A tyrosine, flanked by a lysine and a proline, stands in one loop of our target, a bacterial Rieske (2Fe-2S) domain-containing protein. Nearby loops add histidines and a phenylalanine, making a site rich in rings. The binder is a nanobody, and residues are numbered sequentially along each chain.

Target sequence: MGHIEQENLVELIACDEVEEDFGAKVEREGAPPLAVFRLGDEFFVIDDTCTHGDASLSDGELFSNGEVSCPFHGGTFDVRSGAACKYPCVVPIKTYRTRIINNSVWIDLS

Starting nanobody: QVQLQESGGGLVQAGGSLRLSCAASGNITSADPMGWYRQAPGKEREFVAGILLEYTLYADSVKGRFTISRDNAKNTVYLQMNSLKPEDTAVYYCAALITDTLLEYWGQGTQVTVSS

Predicted structure:
């Protein structure tokens, strides 16, 4: 009797559609939108809606240290860990396990 | 349309304690971050502590010594400052940062002086 491992992979966006200065917003049917960020050859995925308010993090600036600004008041999150780094961001943001498959960014929801 | 009034500043000996209060009035809720900043003479204003709902964040220089809290019924934020050092001498400002807007409101500041 074999075991079938359930993979829950969702394709989000082609790697070359993600700029280094800002994130890319990816809408999902029946789920909140995601923000995809690029640091060099690495990609990171977090919830797009700031925990501070309703602001879109894909509209924020991504700094070279891995922090993305919320569009209001200069708060930041670390896109790698989801940690709130600068006030008024204080509530961590959810991160997603990412994989690169065929030059596209995927998330693993397993 | 938001007014902030700080109180509780004063002169204290090193190692002592003070409690600052910031009473907020006007169109503000617990979903709007409130916090404390300070500015020492000749220095830039620096973040001290902030609170949003039940979450808090502290500057490294005050972590473990200062505690921020909020009384939502009174719309008042407190800063309990323990183990004060001369380096804590500054004008302390309360700030409210209105969620999903660029609006910021600042108090006029309260002087804290820590003598050695």
């Amino acid at each position: 009797m074999g075991h079938i491992e359930q993979e829950n992979l969702v394709e989000l966006i082609a790697c070359d559609e993600v700029e280094e200065d800002f994130g890319a917003k990816v809408e999902r049917e029946g789920a909140p939108p995601l923000a995809v960020f690029r640091l060099g050859d690495e990609f990171f995925v977090i919830d797009d809606t700031c925990t501070h308010g309703d602001a879109s993090l894909s509209d924020g600036e991504l700094f070279s240290n891995g922090e993305v600004s919320c569009p209001f008041h200069g708060g930041t999150f670390d896109v790698r860990s989801g940690a709130a780094c600068k006030y008024p961001c204080v509530v961590p943001i959810k991160t997603y396990r990412t994989r690169i498959i065929n030059n596209s960014v995927w998330i693993d929801l397993s | 349309q938001v007014q902030l009034q700080e109180s509780g500043g004063g002169l204290v000996q090193a190692g002592g304690s003070l409690r600052l209060s910031c009473a907020a009035s006007g169109n503000i809720t617990s979903a709007d971050p409130m916090g404390w900043y300070r500015q020492a003479p000749g220095k830039e204003r620096e973040f001290v502590a902030g609170i949003l709902l039940e979450y808090t964040l502290y500057a490294d220089s005050v972590k473990g010594r200062f505690t921020i809290s909020r009384d939502n019924a009174k719309n008042t934020v407190y800063l309990q400052m323990n183990s004060l050092k001369p380096e804590d001498t500054a004008v302390y400002y309360c700030a409210a940062l209105i969620t999903d807007t660029l609006l910021e409101y600042w108090g006029q500041g309260t002087q804290v002086t820590v003598s050695s």

Every structure and binding outcome here is computed, and none is measured. Each step mutates the nanobody and compares the result with the working design, the best one so far.

## Step 1: Position 99

What happens with T99I, in CDR3? The predicted effect is positive. The starting nanobody has no reliable placement on the target, but now it settles with I99 against the target's H52. Trading a hydroxyl for more hydrocarbon plausibly gives that histidine ring a better surface to rest on. This becomes the working design.

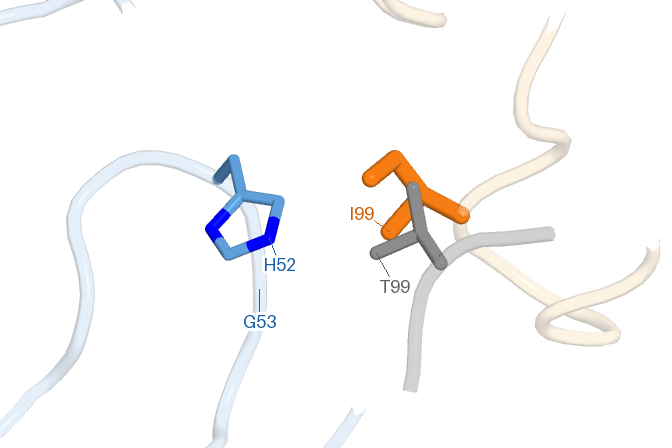
T99I near the target's H52 and G53, with the old side chain gray, the new one orange and target residues blue. The close-ups each come from a single predicted structure, whose polar contacts are dashed; the text goes by what most predictions agree on, which may be fewer bonds.

## Step 2: Positions 57 and 104

How does L57E + E104I fare? Predicted affinity decreases sharply, and the placement becomes uncertain. In the working design, L57 of CDR2 lies against the target's K86 and Y87, while E104 of CDR3 has no consistent partner. A glutamate beside a lysine sounds attractive, but it may sacrifice nonpolar contact with the tyrosine. The pairing prevents us from blaming either mutation alone.

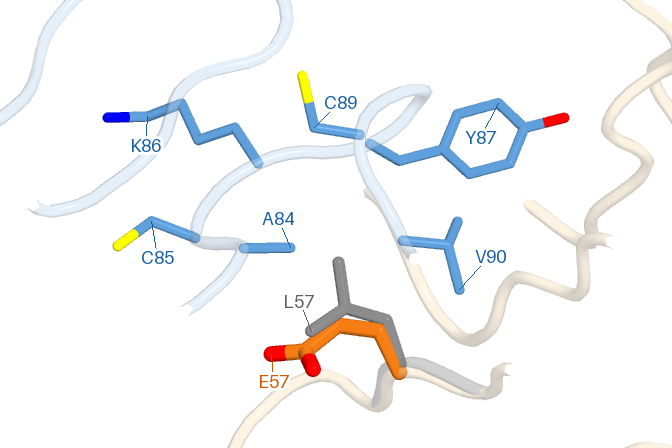
L57E beside the target's K86, Y87 and V90.

## Step 3: Positions 52 and 55

What about L52H + Y55V, both in CDR2? The pair is predicted to impair binding, and no dependable pose emerges. Beforehand, the nanobody's L52 touches the target's H52, V90 and V91, and its Y55 covers V90, V91 and P92. A polar ring at one position and a shorter side chain at the other may cover this nonpolar stretch less well.

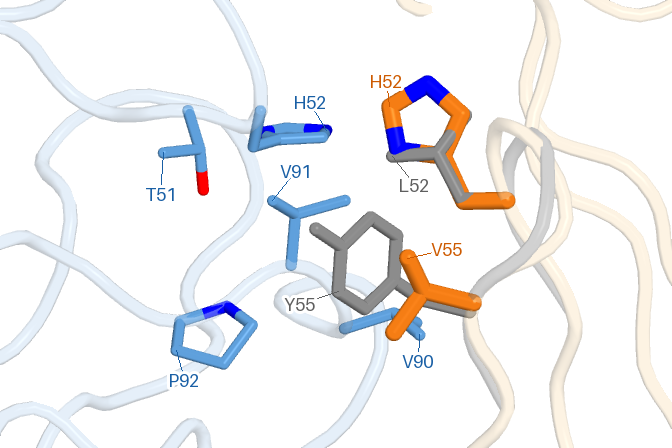
L52H + Y55V with the target's T51, H52, V90, V91 and P92.

## Step 4: Positions 50 and 57

Where does G50N + L57S take us? It is expected to reduce affinity greatly, leaving the pose unresolved. The nanobody's G50, in CDR2, only grazes the target's Y87 and V90. Asparagine adds atoms where there may be no room, while serine removes most of the hydrocarbon that L57 lays against the target's K86 and Y87. Either could be responsible.

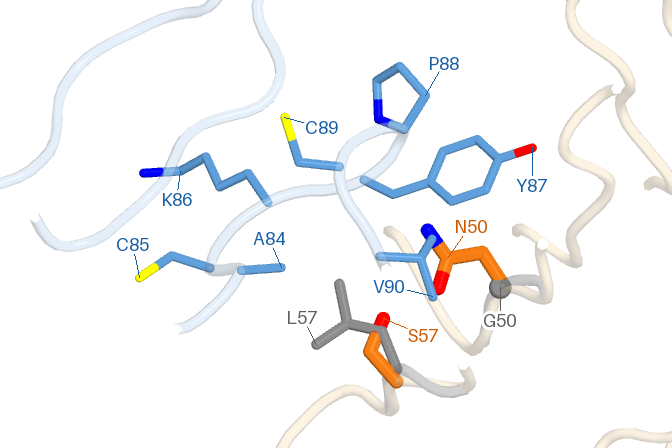
G50N + L57S near the target's K86, Y87 and V90.

## Step 5: Positions 35 and 102

What follows from G35L + L102I? The predicted effect is strongly negative, and the nanobody loses its defined position. G35 in CDR1 makes a backbone hydrogen bond to the target's Y87, and a bulky leucine could disturb that close approach. L102 in CDR3 rests on the target's F72 and H73, where isoleucine, branching nearer the backbone, might fit differently.

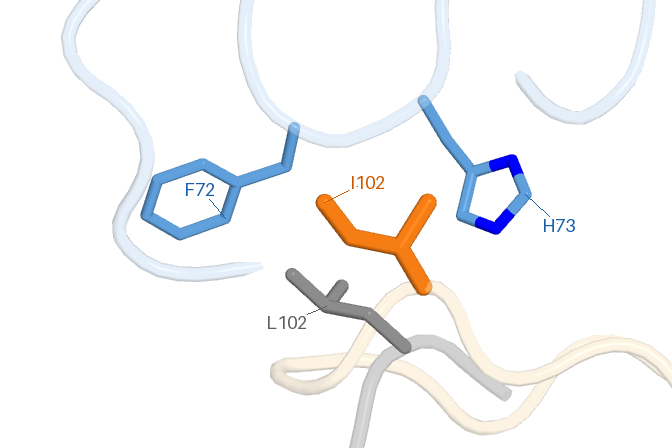
L102I next to the target's F72 and H73.

## Step 6: Positions 33 and 97

How does the complex respond to P33I + L97A? Predicted affinity decreases steeply, with no trustworthy pose left. P33 in CDR1 hydrogen-bonds through its backbone to the target's Y87 and nestles against Y87 and P88. L97 in CDR3 bridges the target's H73 and P88. Losing proline's rigidity and trimming leucine to a methyl group could each loosen the hold around that target proline.

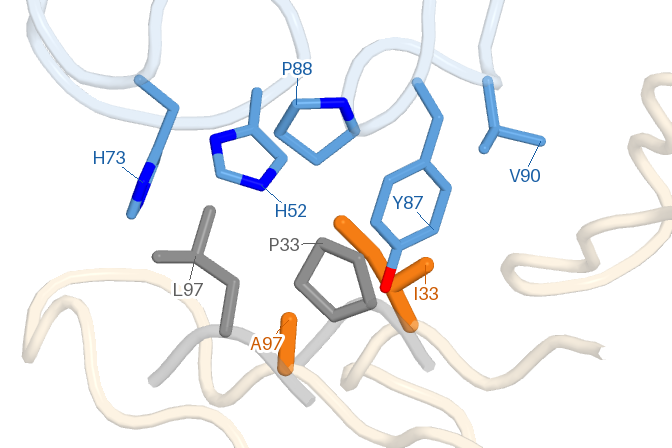
P33I + L97A among the target's H73, Y87 and P88.

## Step 7: Position 57

What does L57F do on its own? It is predicted to impair binding severely, and the pose becomes unreliable. Phenylalanine is nonpolar like leucine, so hydrophobicity alone is not enough. The space beside the target's K86 and Y87 seems to suit leucine's smaller, branched shape better than a rigid ring.

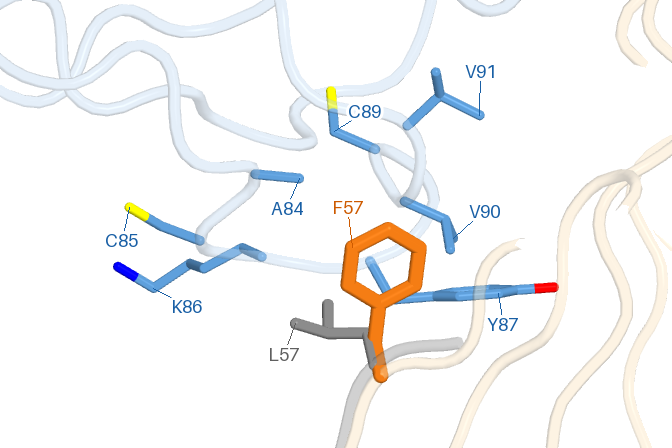
L57F alongside the target's K86, Y87 and V90.

## Step 8: Positions 50 and 55

And if we make G50S + Y55S? A large drop in affinity is predicted, along with loss of a clear pose. Serine at 55 has little to offer the target's V90, V91 and P92 in place of tyrosine's broad face. Serine at 50, small as it is, may still crowd the target's Y87 and V90.

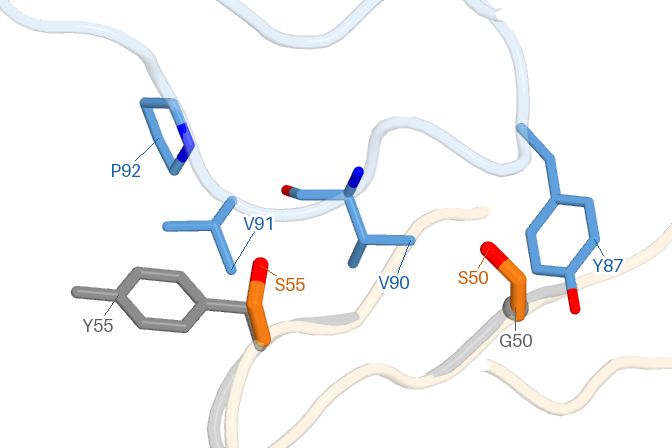
G50S + Y55S with the target's Y87, V90, V91 and P92.

## Step 9: Positions 51 and 104

What comes of I51M + E104N? Predicted affinity is about the same. Methionine at 51 in CDR2 brushes the target's Y87 and V90, as isoleucine does, and neither residue at 104 finds a regular partner. The nanobody's P33 loses its contact with the target's P88, at no evident net cost. The working design stays as it is.

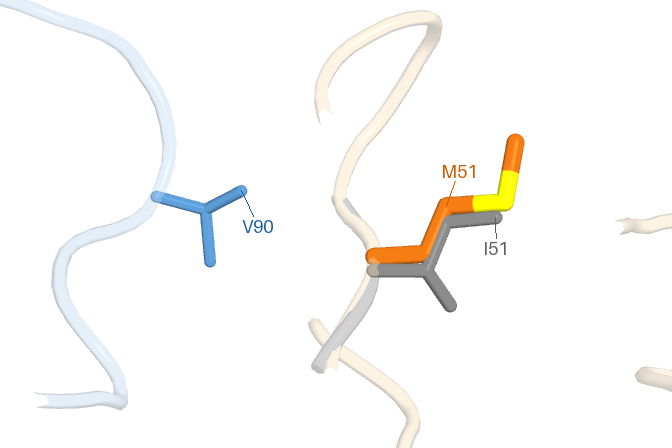
I51M near the target's V90.

## Step 10: Position 99

How does I99V compare? The predicted effect is neutral. Valine is one carbon shorter yet still reaches the target's H52. It also has nearly the shape of the original threonine, which suggests that nonpolar character matters more here than length. We keep isoleucine.

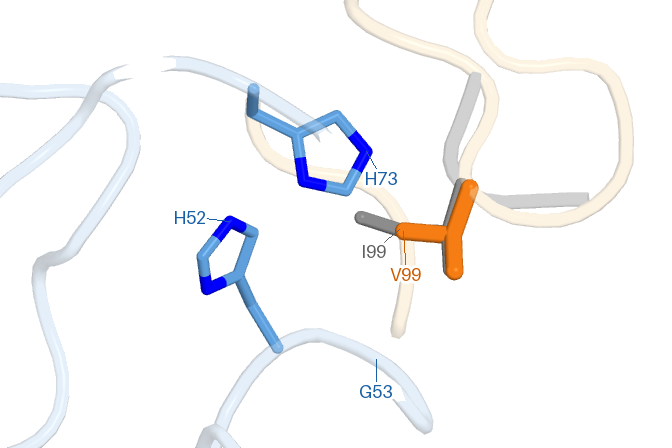
I99V with the target's H52, G53 and H73.

## Step 11: Position 103

What does the charge introduced by L103E do? It is expected to leave affinity essentially unchanged. Neither leucine nor glutamate at this CDR3 position keeps up a contact with the target, which probably explains the tolerance for so different a side chain. The mutation is not carried forward.

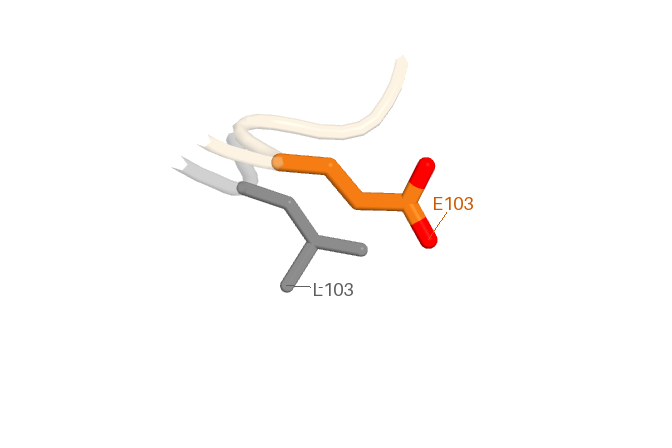
L103E, with no target residue close enough to be drawn.

## Step 12: Positions 51 and 55

What do we get from I51L + Y55M? The pair is expected to reduce affinity substantially, and the pose is no longer well defined. The nanobody's I51 only skims the target and has already tolerated methionine, so suspicion falls on position 55, though without proof. A flexible chain may be a poor substitute for a flat ring across the target's V90, V91 and P92.

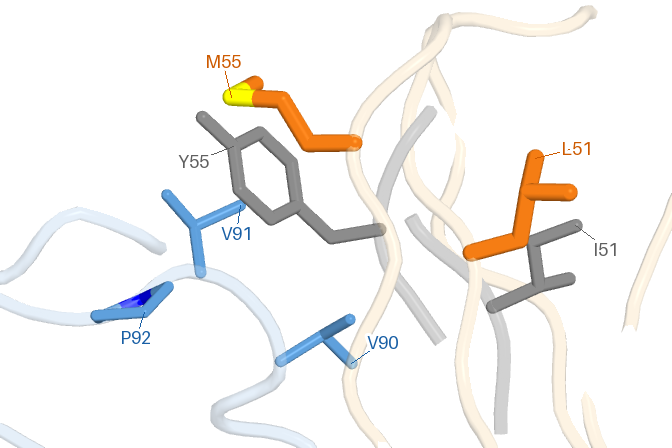
I51L + Y55M near the target's V90, V91 and P92.

## Step 13: Positions 50 and 95

How does G50V + A95L turn out? The predicted effect is heavily negative, with no convincing placement. The nanobody's G50 and A95, the latter in CDR3, are both tiny and both make glancing contact with the target's Y87. Such contact need not mean there is a cavity to fill: these residues may be leaving just the room the tyrosine needs.

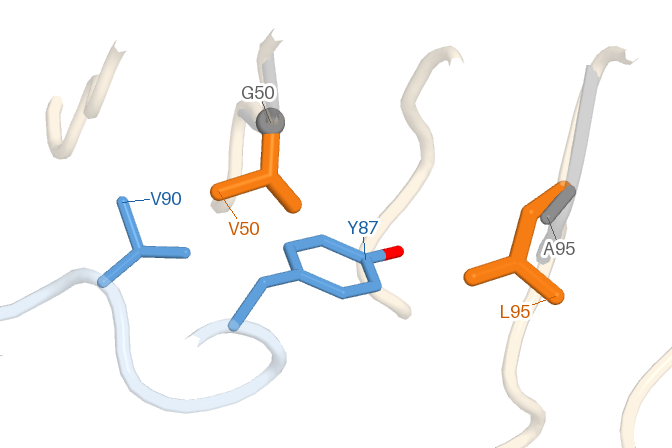
G50V + A95L around the target's Y87 and V90.

## Step 14: Position 50

What about G50Y alone? Predicted affinity decreases drastically, and the pose cannot be pinned down. Here the loss belongs to position 50, probably because a large ring competes for space with the target's Y87 and V90. Crowding would also fit the asparagine, serine and valine variants, although each of those carries a second mutation.

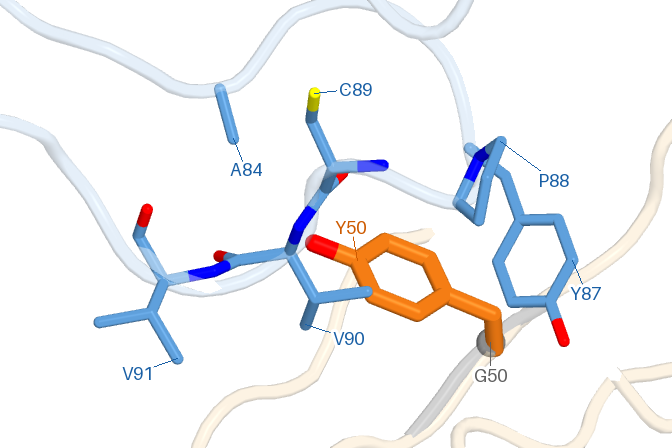
G50Y beside the target's Y87, P88 and V90.

## Step 15: Positions 52 and 98

What is the result of L52Q + I98L? The pair is predicted to improve binding greatly. The nanobody's Q52 gives up leucine's contact with the target's H52, keeps those with V90 and V91, and adds a hydrogen bond to the backbone of T51. Meanwhile, the nanobody's L97 picks up contact with the target's H52. Position 98 in CDR3 has no lasting target contact before or after.

Glutamine looks well suited, with a hydrocarbon stem for the valines and an amide tip for the backbone. Still, I98L could help by reshaping CDR3, so the credit belongs to the pair. Both mutations enter the working design.

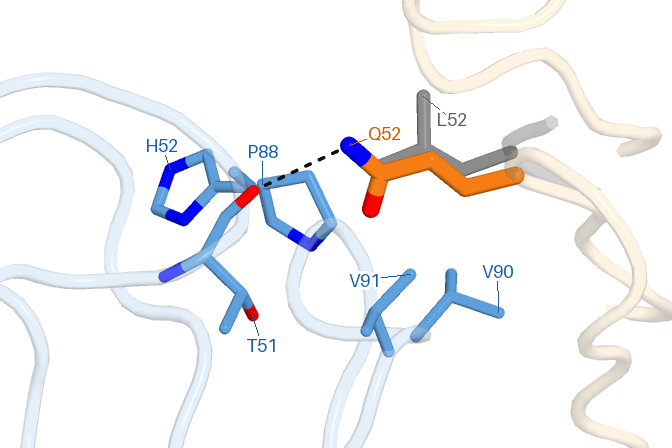
L52Q with the target's T51, H52, V90 and V91.

## Step 16: Positions 57 and 99

Where does L57Y + I99E lead? It is predicted to impair binding badly, leaving the placement in doubt. Tyrosine puts a ring where L57 meets the target's K86 and Y87, as phenylalanine did. Glutamate replaces the nonpolar surface that I99 offers the target's H52 with a charge. Both are plausible causes.

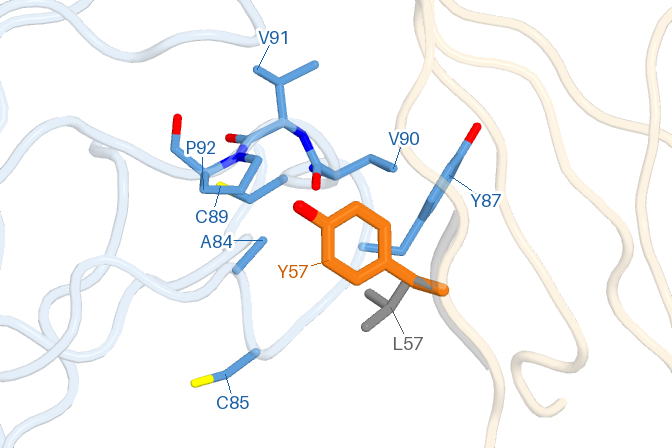
L57Y near the target's C85, Y87 and V90.

## Step 17: Positions 29 and 103

What changes with T29S + L103E? Predicted affinity holds roughly level. Neither position 29 in CDR1 nor position 103 in CDR3 engages the target consistently, before or after, so the interface probably depends little on them. Neither mutation is retained.

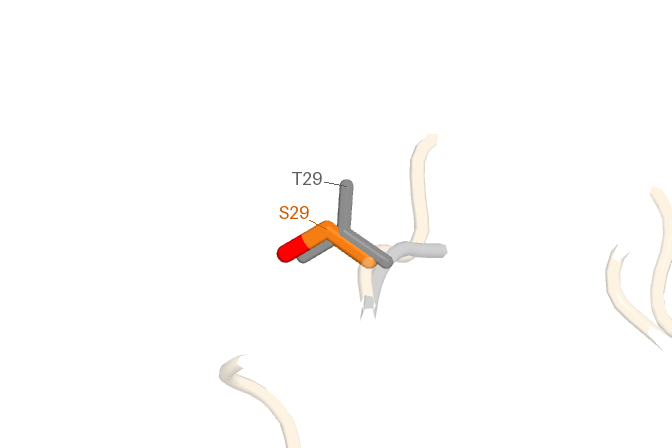
T29S, with no target residue near enough to be drawn.

## Step 18: Positions 35 and 102

How does G35M + L102R fare? The expected reduction in affinity is large, and the pose becomes indeterminate. Methionine adds bulk where the nanobody's G35 hydrogen-bonds through its backbone to the target's Y87. L102 lies against the target's F72 and H73 and now also makes a backbone hydrogen bond to H73, an arrangement that a long, charged arginine may upset. As in step 5, the two positions change together and cannot be judged separately.

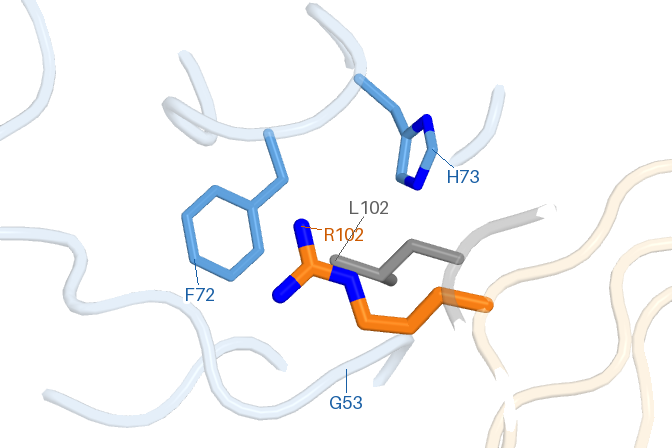
L102R by the target's G53, F72 and H73.

## Step 19: Position 55

What does Y55V do by itself? The predicted effect is negative. Valine still touches the target's V90 and V91 but no longer reaches P92, and the nanobody's L57 loses contact with the target's K86. The tyrosine therefore seems both to span the nonpolar patch and to help position its neighbor. It stays in the working design.

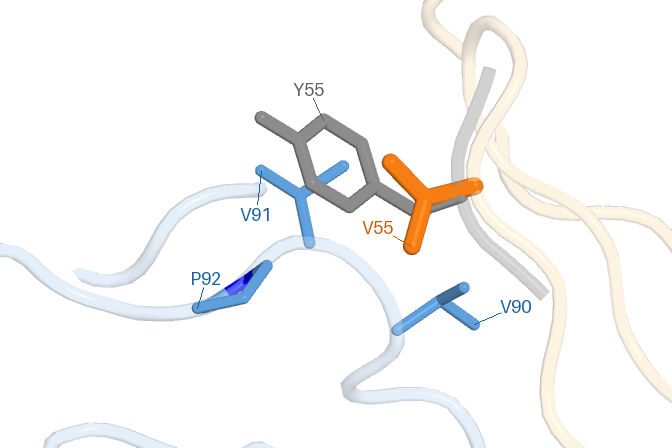
Y55V with the target's V90, V91 and P92.

## The design and its interface

The best design overall is the one from step 15, carrying L52Q + I98L + T99I. It is predicted to bind far better than the starting nanobody, though the modelled interface is only moderately certain.

Final nanobody: QVQLQESGGGLVQAGGSLRLSCAASGNITSADPMGWYRQAPGKEREFVAGIQLEYTLYADSVKGRFTISRDNAKNTVYLQMNSLKPEDTAVYYCAALLIDTLLEYWGQGTQVTVSS

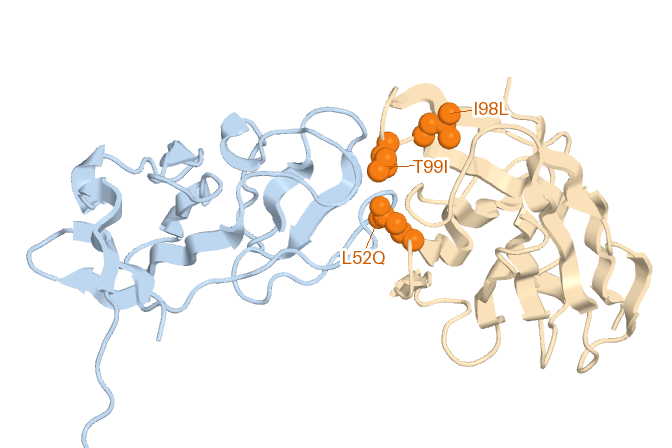
The whole final complex, with the target pale blue, the nanobody pale orange and side chains that differ from the start as orange spheres.

So what does this target want from a binder? The predictions favor, first, a close-fitting seat for its Y87. The nanobody supplies backbone hydrogen bonds from P33, M34 and G35, with framework residues Y37 and F47 and the CDR2 residue L57 against the tyrosine. They favor leucine at 57 and glycine at 50. On the evidence of paired mutations only, they also favor keeping P33 and the small G35 and A95.

Along the target's V90, V91 and P92, the predictions favor the broad ring of tyrosine at binder position 55. At 52 they favor glutamine, tested together with I98L, which touches the valines while hydrogen-bonding to the target's T51 backbone.

Around the target's H52, F72 and H73, they favor nonpolar CDR3 side chains: isoleucine or valine at 99, and probably leucine at 97 and 102. The nanobody's E104 also touches H73 in the final model, although asparagine was tolerated there earlier. Binder positions 29 and 103 appear permissive.

The predictions weigh against added bulk around the target's Y87, rings at binder position 57 and smaller replacements for the tyrosine at 55. Less directly, they also discourage charges at binder positions 57, 99 and 102.